The target was a YlxR family protein from Arthrobacter.

Target sequence: MQQRAPEAAPPQRTCIGCRRREDQAVLLRLAVEEIGGVATVVVDPVRRRPGRGAWMHHEPECVELAVKRHAFGRAFRAKVDSSAVVDQFRAHDEAATTAGPRHTNRPT

Starting nanobody, numbered sequentially along the chain: EVQLVESGGGLVQPGRSLTLSCAASGFTVRIPYRGWYRQAPGKQRELVAAILGEIADEADSVKGRFTISRDNAKNSIYLQMNSLRPEDTALYYCAALSGSIESPKLYWGQGTQVTVSS

Computed backbone of the complex, before any changes:
Amino acid sequence: MQQRAPEAAPPQRTCIGCRRREDQAVLLRLAVEEIGGVATVVVDPVRRRPGRGAWMHHEPECVELAVKRHAFGRAFRAKVDSSAVVDQFRAHDEAATTAGPRHTNRPT
Amino acid sequence: EVQLVESGGGLVQPGRSLTLSCAASGFTVRIPYRGWYRQAPGKQRELVAAILGEIADEADSVKGRFTISRDNAKNSIYLQMNSLRPEDTALYYCAALSGSIESPKLYWGQGTQVTVSS
Repeated sequence: MQQRAPEAAPPQRTCIGCRRREDQAVLLRLAVEEIGGVATVVVDPVRRRPGRGAWMHHEPECVELAVKRHAFGRAFRAKVDSSAVVDQFRAHDEAATTAGPRHTNRPT
Repeated sequence: EVQLVESGGGLVQPGRSLTLSCAASGFTVRIPYRGWYRQAPGKQRELVAAILGEIADEADSVKGRFTISRDNAKNSIYLQMNSLRPEDTALYYCAALSGSIESPKLYWGQGTQVTVSS
């Protein structure tokens, strides 16, 4: 039995940050993993982790919107620690260029 | 034009290793998400490994044997494939996702064949 969408489009998901609908292929999956007894939001780049997923653009803007809107807890229907994901996006943005000084990143 | 060019595929015996490479060119924006997919005959394309910034992971079916890495200076990603098995036989594609929220797009290479046979 084939997926009913192969002729039309891949599954669509809503980014929890900006709330735009996108093809799943262009969004990052987030999942929850217990780390040190704490339900922790983690990045799931290969979509292998079991359980409920949340979806978000690979952009710092969307991570910041998700924080502002309390979207992680709502998406996972649980109290979760999202600080690791937030820090990862912030650290990645600052360390993305190993050589360049921290200057205004190019807007476009 | 944006291009992704894979290399490194071939015919190898079980238990051997291969390294796939994928060079990206023509991009005017960052490519935060890059990955390797594979498609065996008669099967759907599946995500094998992906890297987002410095966060790398591999699918359960290949974890411990395959490793994705990137070299930003060469605009390239790699897939180190160790302990190859016949079931790893597939056409391997690299993929790159643009970072634009307004117009996100997943780009594909043409694929490189890996055949594992005794």

All structures and binding outcomes described here were predicted by computation, and none was measured.

The first candidate, Y33R in the nanobody's CDR1, left predicted binding essentially unchanged. Tyr33 had rested against target Pro45 and hydrogen-bonded to its backbone. The arginine instead bonded to the backbone of target Leu27 and lay against His58, but it also came near the like charge of target Arg47, and binder Lys63 lost contact with target Arg48. The gains and losses may have cancelled, and the starting design was kept.

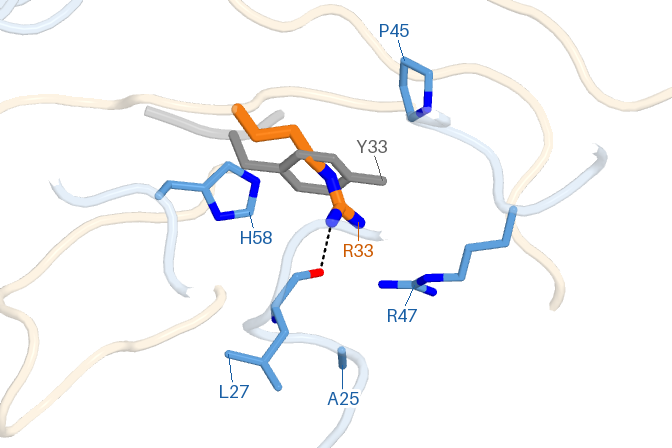
Y33R near target Leu27, Pro45, Arg47 and His58, with the old side chain in gray, the new one in orange and the target's residues in blue. The close-ups each come from a single predicted structure, whose polar contacts are dashed; the description keeps to bonds found in a majority of the models.

With G53Y in CDR2, the nanobody was predicted to bind better. Gly53 had only grazed target His92, whereas the tyrosine packed against both Phe89 and His92, in a helical part of the target. Elsewhere, binder Glu54 gained a hydrogen bond to His92 and binder Pro104 met target Glu22. Laying a ring against these aromatic residues plausibly covered surface that glycine could not reach. This became the best design so far.

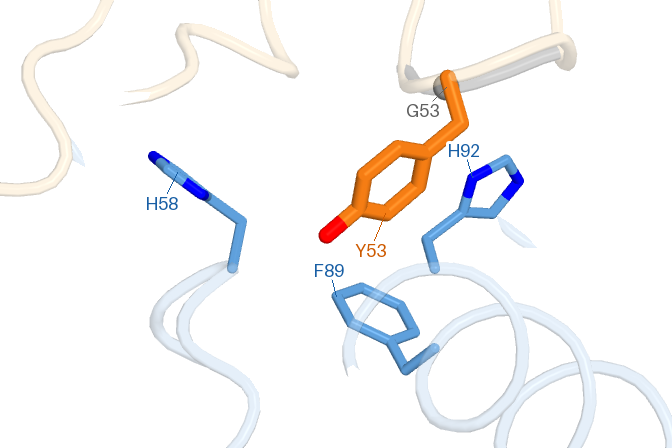
G53Y beside target His58, Phe89 and His92, with the old binder laid onto the new pose.

Adding L52W next door improved predicted binding again. Leu52 had sat on a hydrophobic patch formed by target Leu28, Val43 and Phe89. Tryptophan kept those contacts, extended to target His58, Gln88 and His92, and hydrogen-bonded to His58. An indole offers a broad nonpolar face and an NH donor, which seemed well suited to a greasy patch with polar edges. Binder Tyr53 gave up its contact with Phe89 in the process. The design carrying L52W/G53Y went forward.

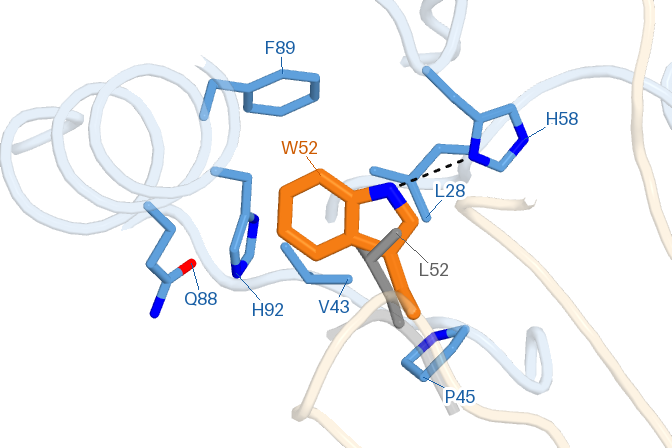
L52W among target Leu28, Val43, His58, Gln88, Phe89 and His92.

The CDR2 mutation D57Q was expected to reduce affinity. Asp57 had formed a salt bridge with target Arg48 and packed against Pro45 and Val46, although it lay close to the negative charge of target Asp44. Glutamine removed that repulsion and hydrogen-bonded to the Val46 backbone, but it no longer touched Arg48. Binder Glu58 picked up a backbone hydrogen bond to Arg48, and binder Trp52 reached Pro45. The salt bridge was apparently worth more than these replacements, and Asp57 stayed.

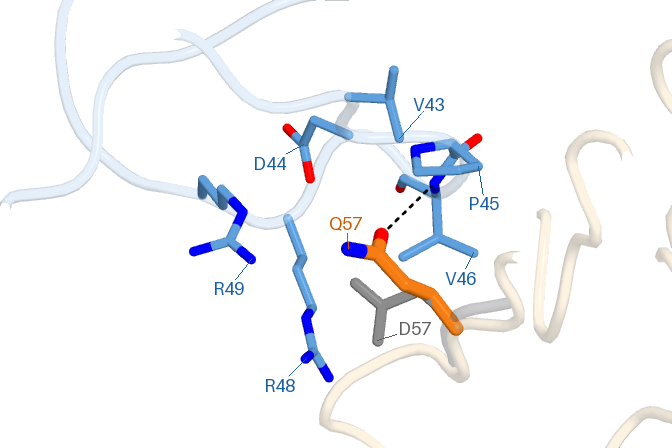
D57Q next to target Asp44, Pro45, Val46 and Arg48.

In CDR3, I101R made no appreciable difference to predicted binding. Ile101 had lain across target His57, Glu59, Glu61 and Cys62. Arginine preserved most of that packing, formed a salt bridge with Glu61 and made a backbone hydrogen bond to target Arg20. It also brought its positive charge close to that of Arg20, which may have offset the attraction to the glutamate. The mutation was not adopted.

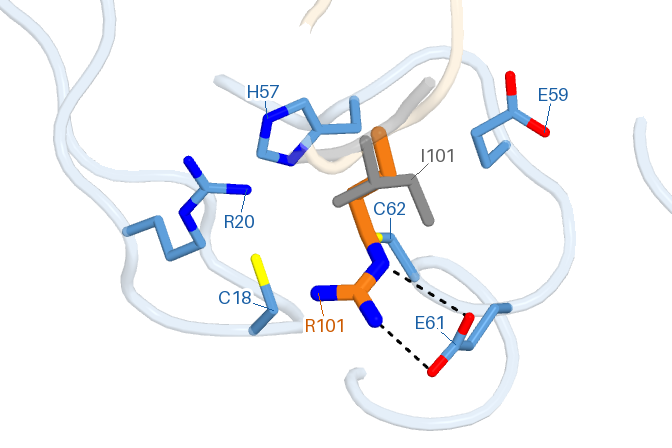
I101R with target Arg20, His57, Glu59, Glu61 and Cys62.

The reversion Y53G was predicted to bind about as well as the best design so far. Packing against target His92 dwindled to a glancing contact, while binder Tyr33 gained contact with target Leu28 and binder Ile55 with target Pro45. The tyrosine had helped when binder position 52 was leucine, but it had stopped touching target Phe89 once Trp52 arrived. The tryptophan had probably made it largely redundant. With no advantage to the reversion, Tyr53 was retained.

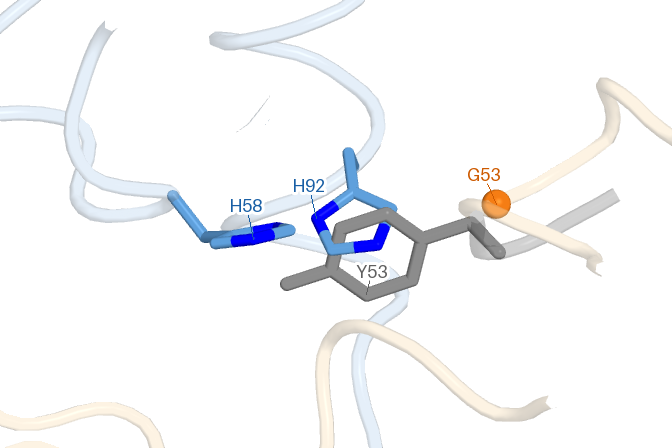
Y53G beside target His58 and His92.

Predicted binding was also unchanged by I101F. The phenylalanine lay against target His57, Glu59 and Cys62, as isoleucine had, and dropped the contact with Glu61. This fairly polar stretch of the target seemed to offer a larger hydrophobic side chain nothing extra to bury, and Ile101 remained.

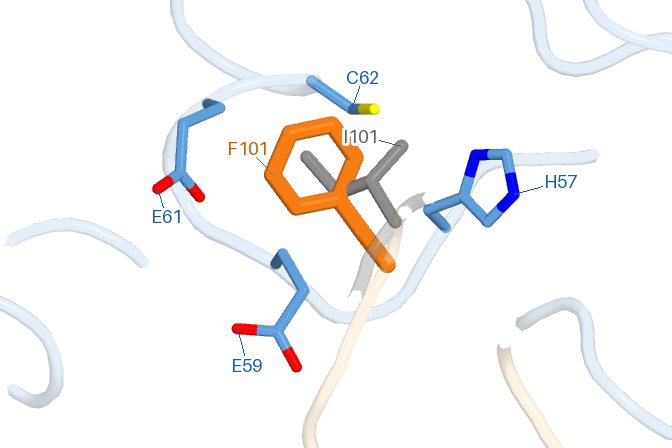
I101F against target His57, Glu59, Glu61 and Cys62.

The next candidate, E102D, had no evident effect on expected affinity. Glutamate at this CDR3 position only brushed target Arg20, and the shorter aspartate did the same. Although the charges were complementary, neither acid formed a salt bridge with the arginine, so there was probably little to gain or lose. Glu102 was kept.

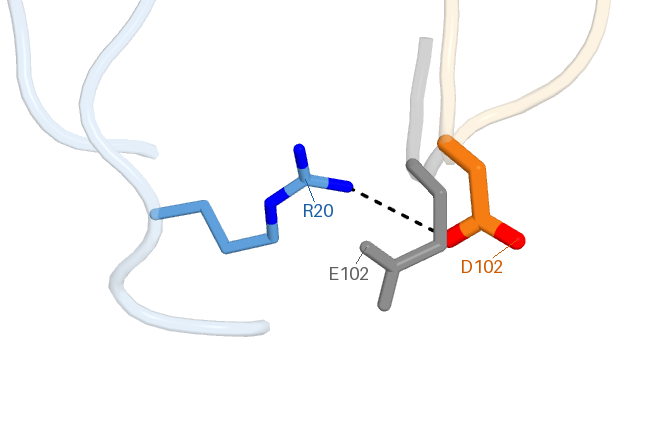
E102D near target Arg20.

Back in CDR2, E54S left predicted binding where it was. Glu54 had hydrogen-bonded to target His92, and the shorter serine scarcely reached that residue. The bond therefore appeared to contribute little, as is common when polar groups can be satisfied just as well by water. The serine was not carried forward.

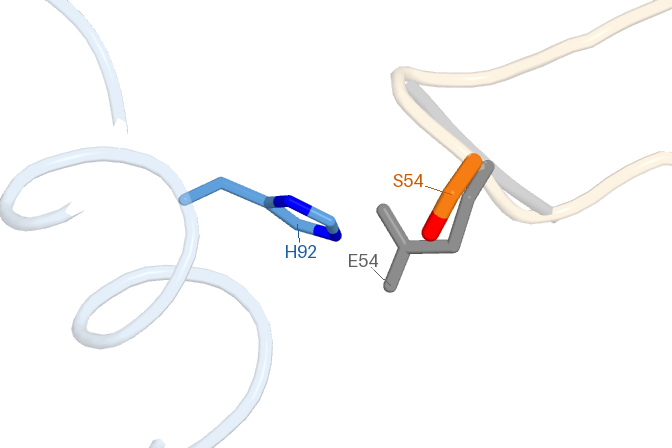
E54S beside target His92.

The nanobody with P104R in CDR3 was predicted to bind neither better nor worse. Pro104 had rested on target Glu22 and Val26. Arginine formed salt bridges with target Glu22 and Glu59, and both packed against and hydrogen-bonded to His57. However, it left Val26 and approached the like charge of target Arg20, while binder Ile101 lost its own contact with His57. As at binder position 101, the new charge pairing seemed to come with costs of similar size, and the proline stayed.

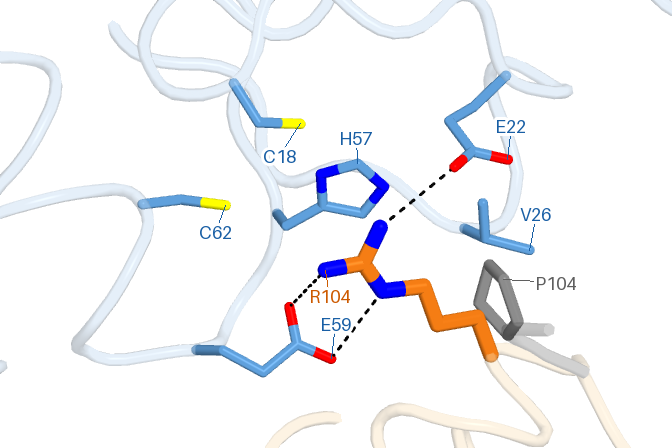
P104R among target Glu22, Val26, His57 and Glu59.

W52Y reduced predicted binding. Tyrosine still covered target Leu28, Val43, His58 and Phe89, but it lacked the tryptophan's hydrogen bond to His58 and its reach to Gln88 and His92. The nanobody also shifted on the target, with binder Tyr33 trading target His58 for Leu28 and binder Ile55 meeting target Pro45. An aromatic ring alone was apparently not enough, and the size of the indole or the placement of its donor probably mattered. Trp52 was retained.

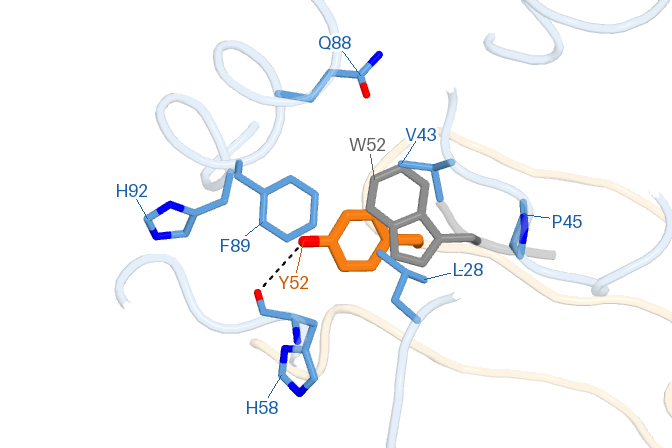
W52Y with target Leu28, Val43, His58, Gln88, Phe89 and His92.

A59S, in CDR2, was neutral for predicted binding. Ala59 had made only a faint contact with target Val46, and serine skimmed Val46 and Arg48 without its hydroxyl forming a hydrogen bond to either. Binder Ile55 lost contact with target Val43 at no apparent cost. Position 59 seemed too peripheral for so small a change to matter, and the alanine was left in place.

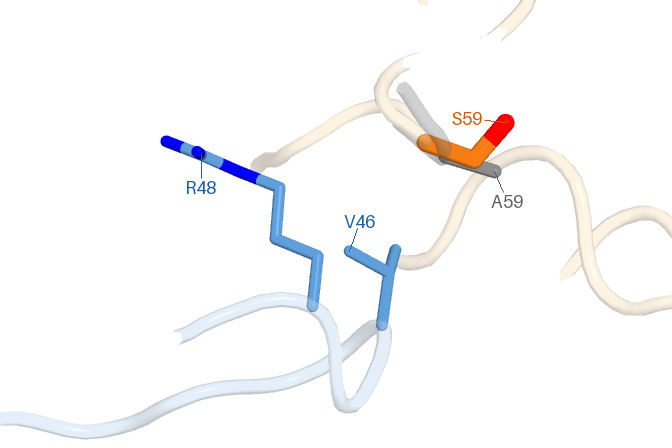
A59S near target Val46 and Arg48.

Expected affinity held steady with E54D. Aspartate kept the negative charge but, being a methylene shorter, lost the hydrogen bond to target His92 and had no consistent contact with the target. Together with the serine result, this suggested that the bond was dispensable. The best design so far kept Glu54.

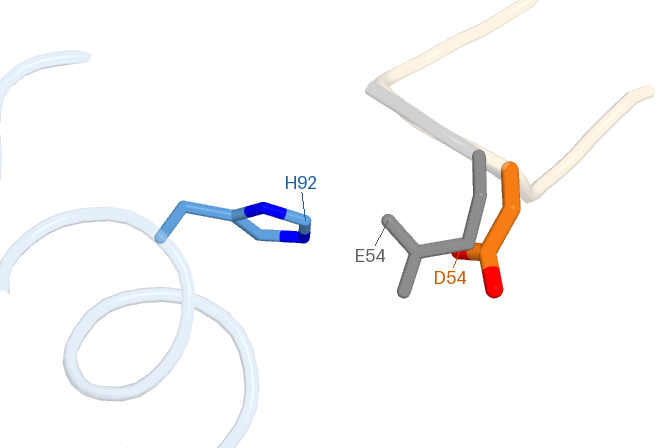
E54D shown with target His92.

The I101Y candidate was predicted to bind much as before. Tyrosine touched target His57 and Glu59 but lost the isoleucine's contacts with Glu61 and Cys62, and the nanobody settled into an altered pose. Isoleucine, arginine, phenylalanine and tyrosine had now fared alike, which suggested that this position touched the target without selecting strongly for any one of these chemistries. Ile101 again stayed.

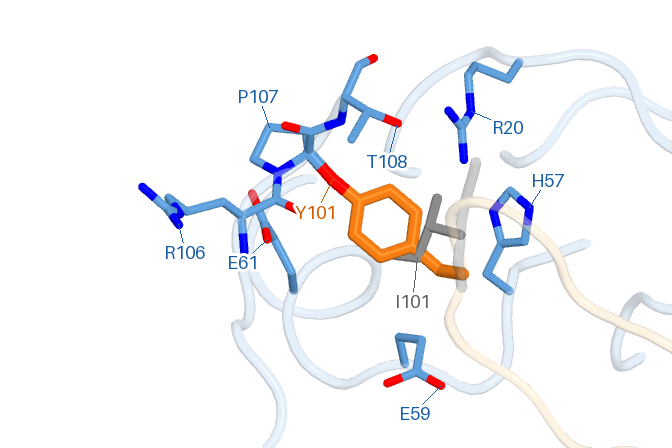
I101Y near target Arg20, His57, Glu59 and Glu61.

The CDR3 mutation L97V was expected to enhance affinity. Valine packed against the same target residues as leucine, Val26 and His58, so its own contacts did not explain the result. The differences lay elsewhere, as binder Tyr33 gained contact with target Leu28 and binder Pro104 with target His57. The shorter, beta-branched side chain may have let the surrounding loops settle closer, although that was only an inference. Val97 joined Trp52 and Tyr53 in the best design so far.

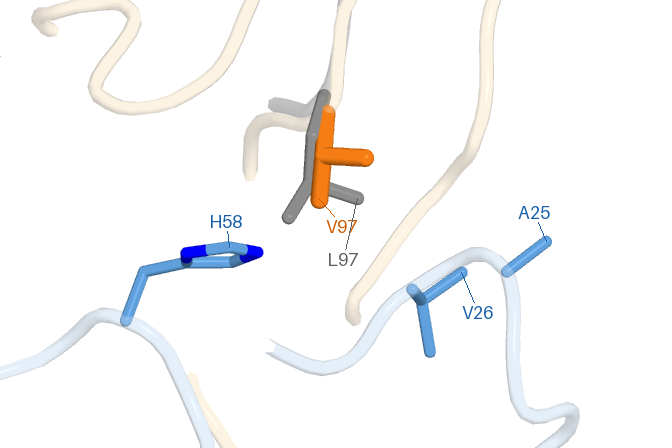
L97V against target Ala25, Val26 and His58.

On that background, the W52V candidate was predicted to bind worse. Valine touched target Leu28, Pro45 and His58, but lost Val43, Gln88 and Phe89 along with the hydrogen bond to His58. Binder Tyr53 partly filled in, packing against Phe89 and bonding to the His58 backbone, and binder Ile101 gained contact with target Glu61. Meanwhile, binder Tyr33 lost its packing against Leu28 and Pro45 and its hydrogen bond to the Pro45 backbone. As with tyrosine, a smaller residue seemed unable to span the patch, and Trp52 was kept.

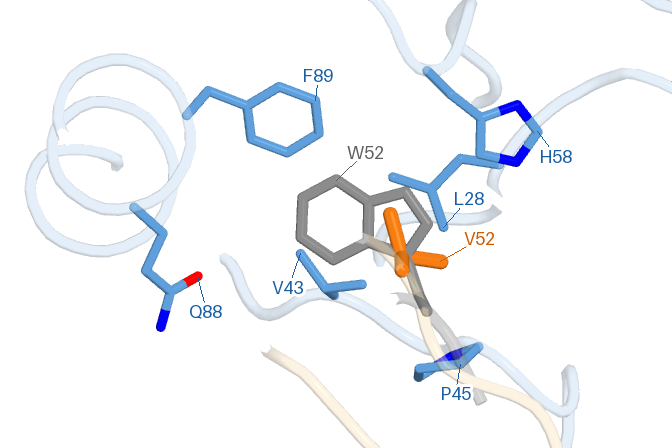
W52V among target Leu28, Val43, Pro45, His58, Gln88 and Phe89.

L106D in CDR3 produced no real change in predicted binding. Leu106 had been at the limit of contact with target Ala25 and Val26, and aspartate packed against Val26. A carboxylate has little to gain from a nonpolar neighbour, and tolerance of such a different side chain suggested a position on the rim of the interface. The mutation was not taken up.

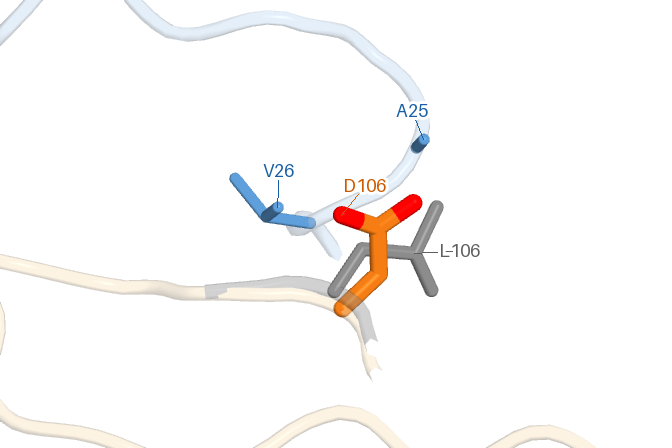
L106D beside target Ala25 and Val26.

The best design overall carried L52W/G53Y/L97V. It was predicted to bind far better than the starting nanobody, and its interface was modelled with confidence.

Final sequence: EVQLVESGGGLVQPGRSLTLSCAASGFTVRIPYRGWYRQAPGKQRELVAAIWYEIADEADSVKGRFTISRDNAKNSIYLQMNSLRPEDTALYYCAAVSGSIESPKLYWGQGTQVTVSS

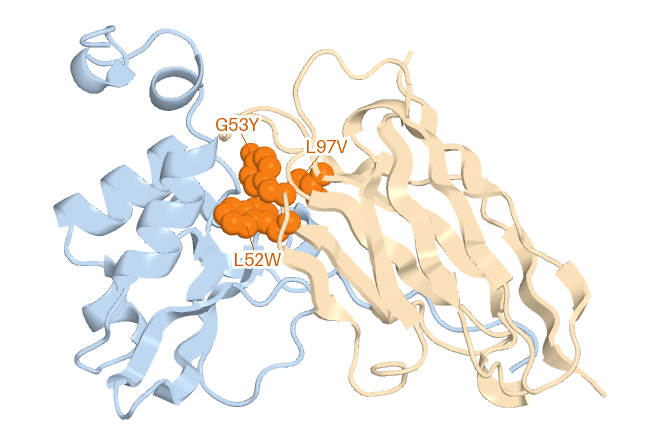
The whole final complex, with the target in pale blue, the binder in pale orange and the side chains that differ from the start as orange spheres.

What the predictions favored most clearly was tryptophan at binder position 52, spanning target Leu28, Val43, Gln88 and Phe89 and hydrogen-bonding to His58. They also favored a compact valine over leucine at binder position 97, against target Val26 and His58, and aspartate over glutamine at binder position 57, paired with target Arg48. Around these, binder Tyr33 lay on target Leu28, Pro45 and His58, although arginine served about as well in the starting design. Binder Tyr53 helped alongside Leu52 but appeared optional alongside Trp52. The final model also had salt bridges from binder Arg30 to target Glu59 and from binder Asp60 to target Arg48, whose importance was never tested.

The changes to avoid, by these predictions, were shrinking binder Trp52 and giving up the salt bridge from binder Asp57. Binder positions 54, 59, 101, 102, 104 and 106 tolerated the substitutions tried without benefiting from them, even when an arginine formed new salt bridges with the target's glutamates near Arg20. The modelled preference was for a binder that fitted closely over the hydrophobic surface around target His58 while keeping an acidic partner for target Arg48.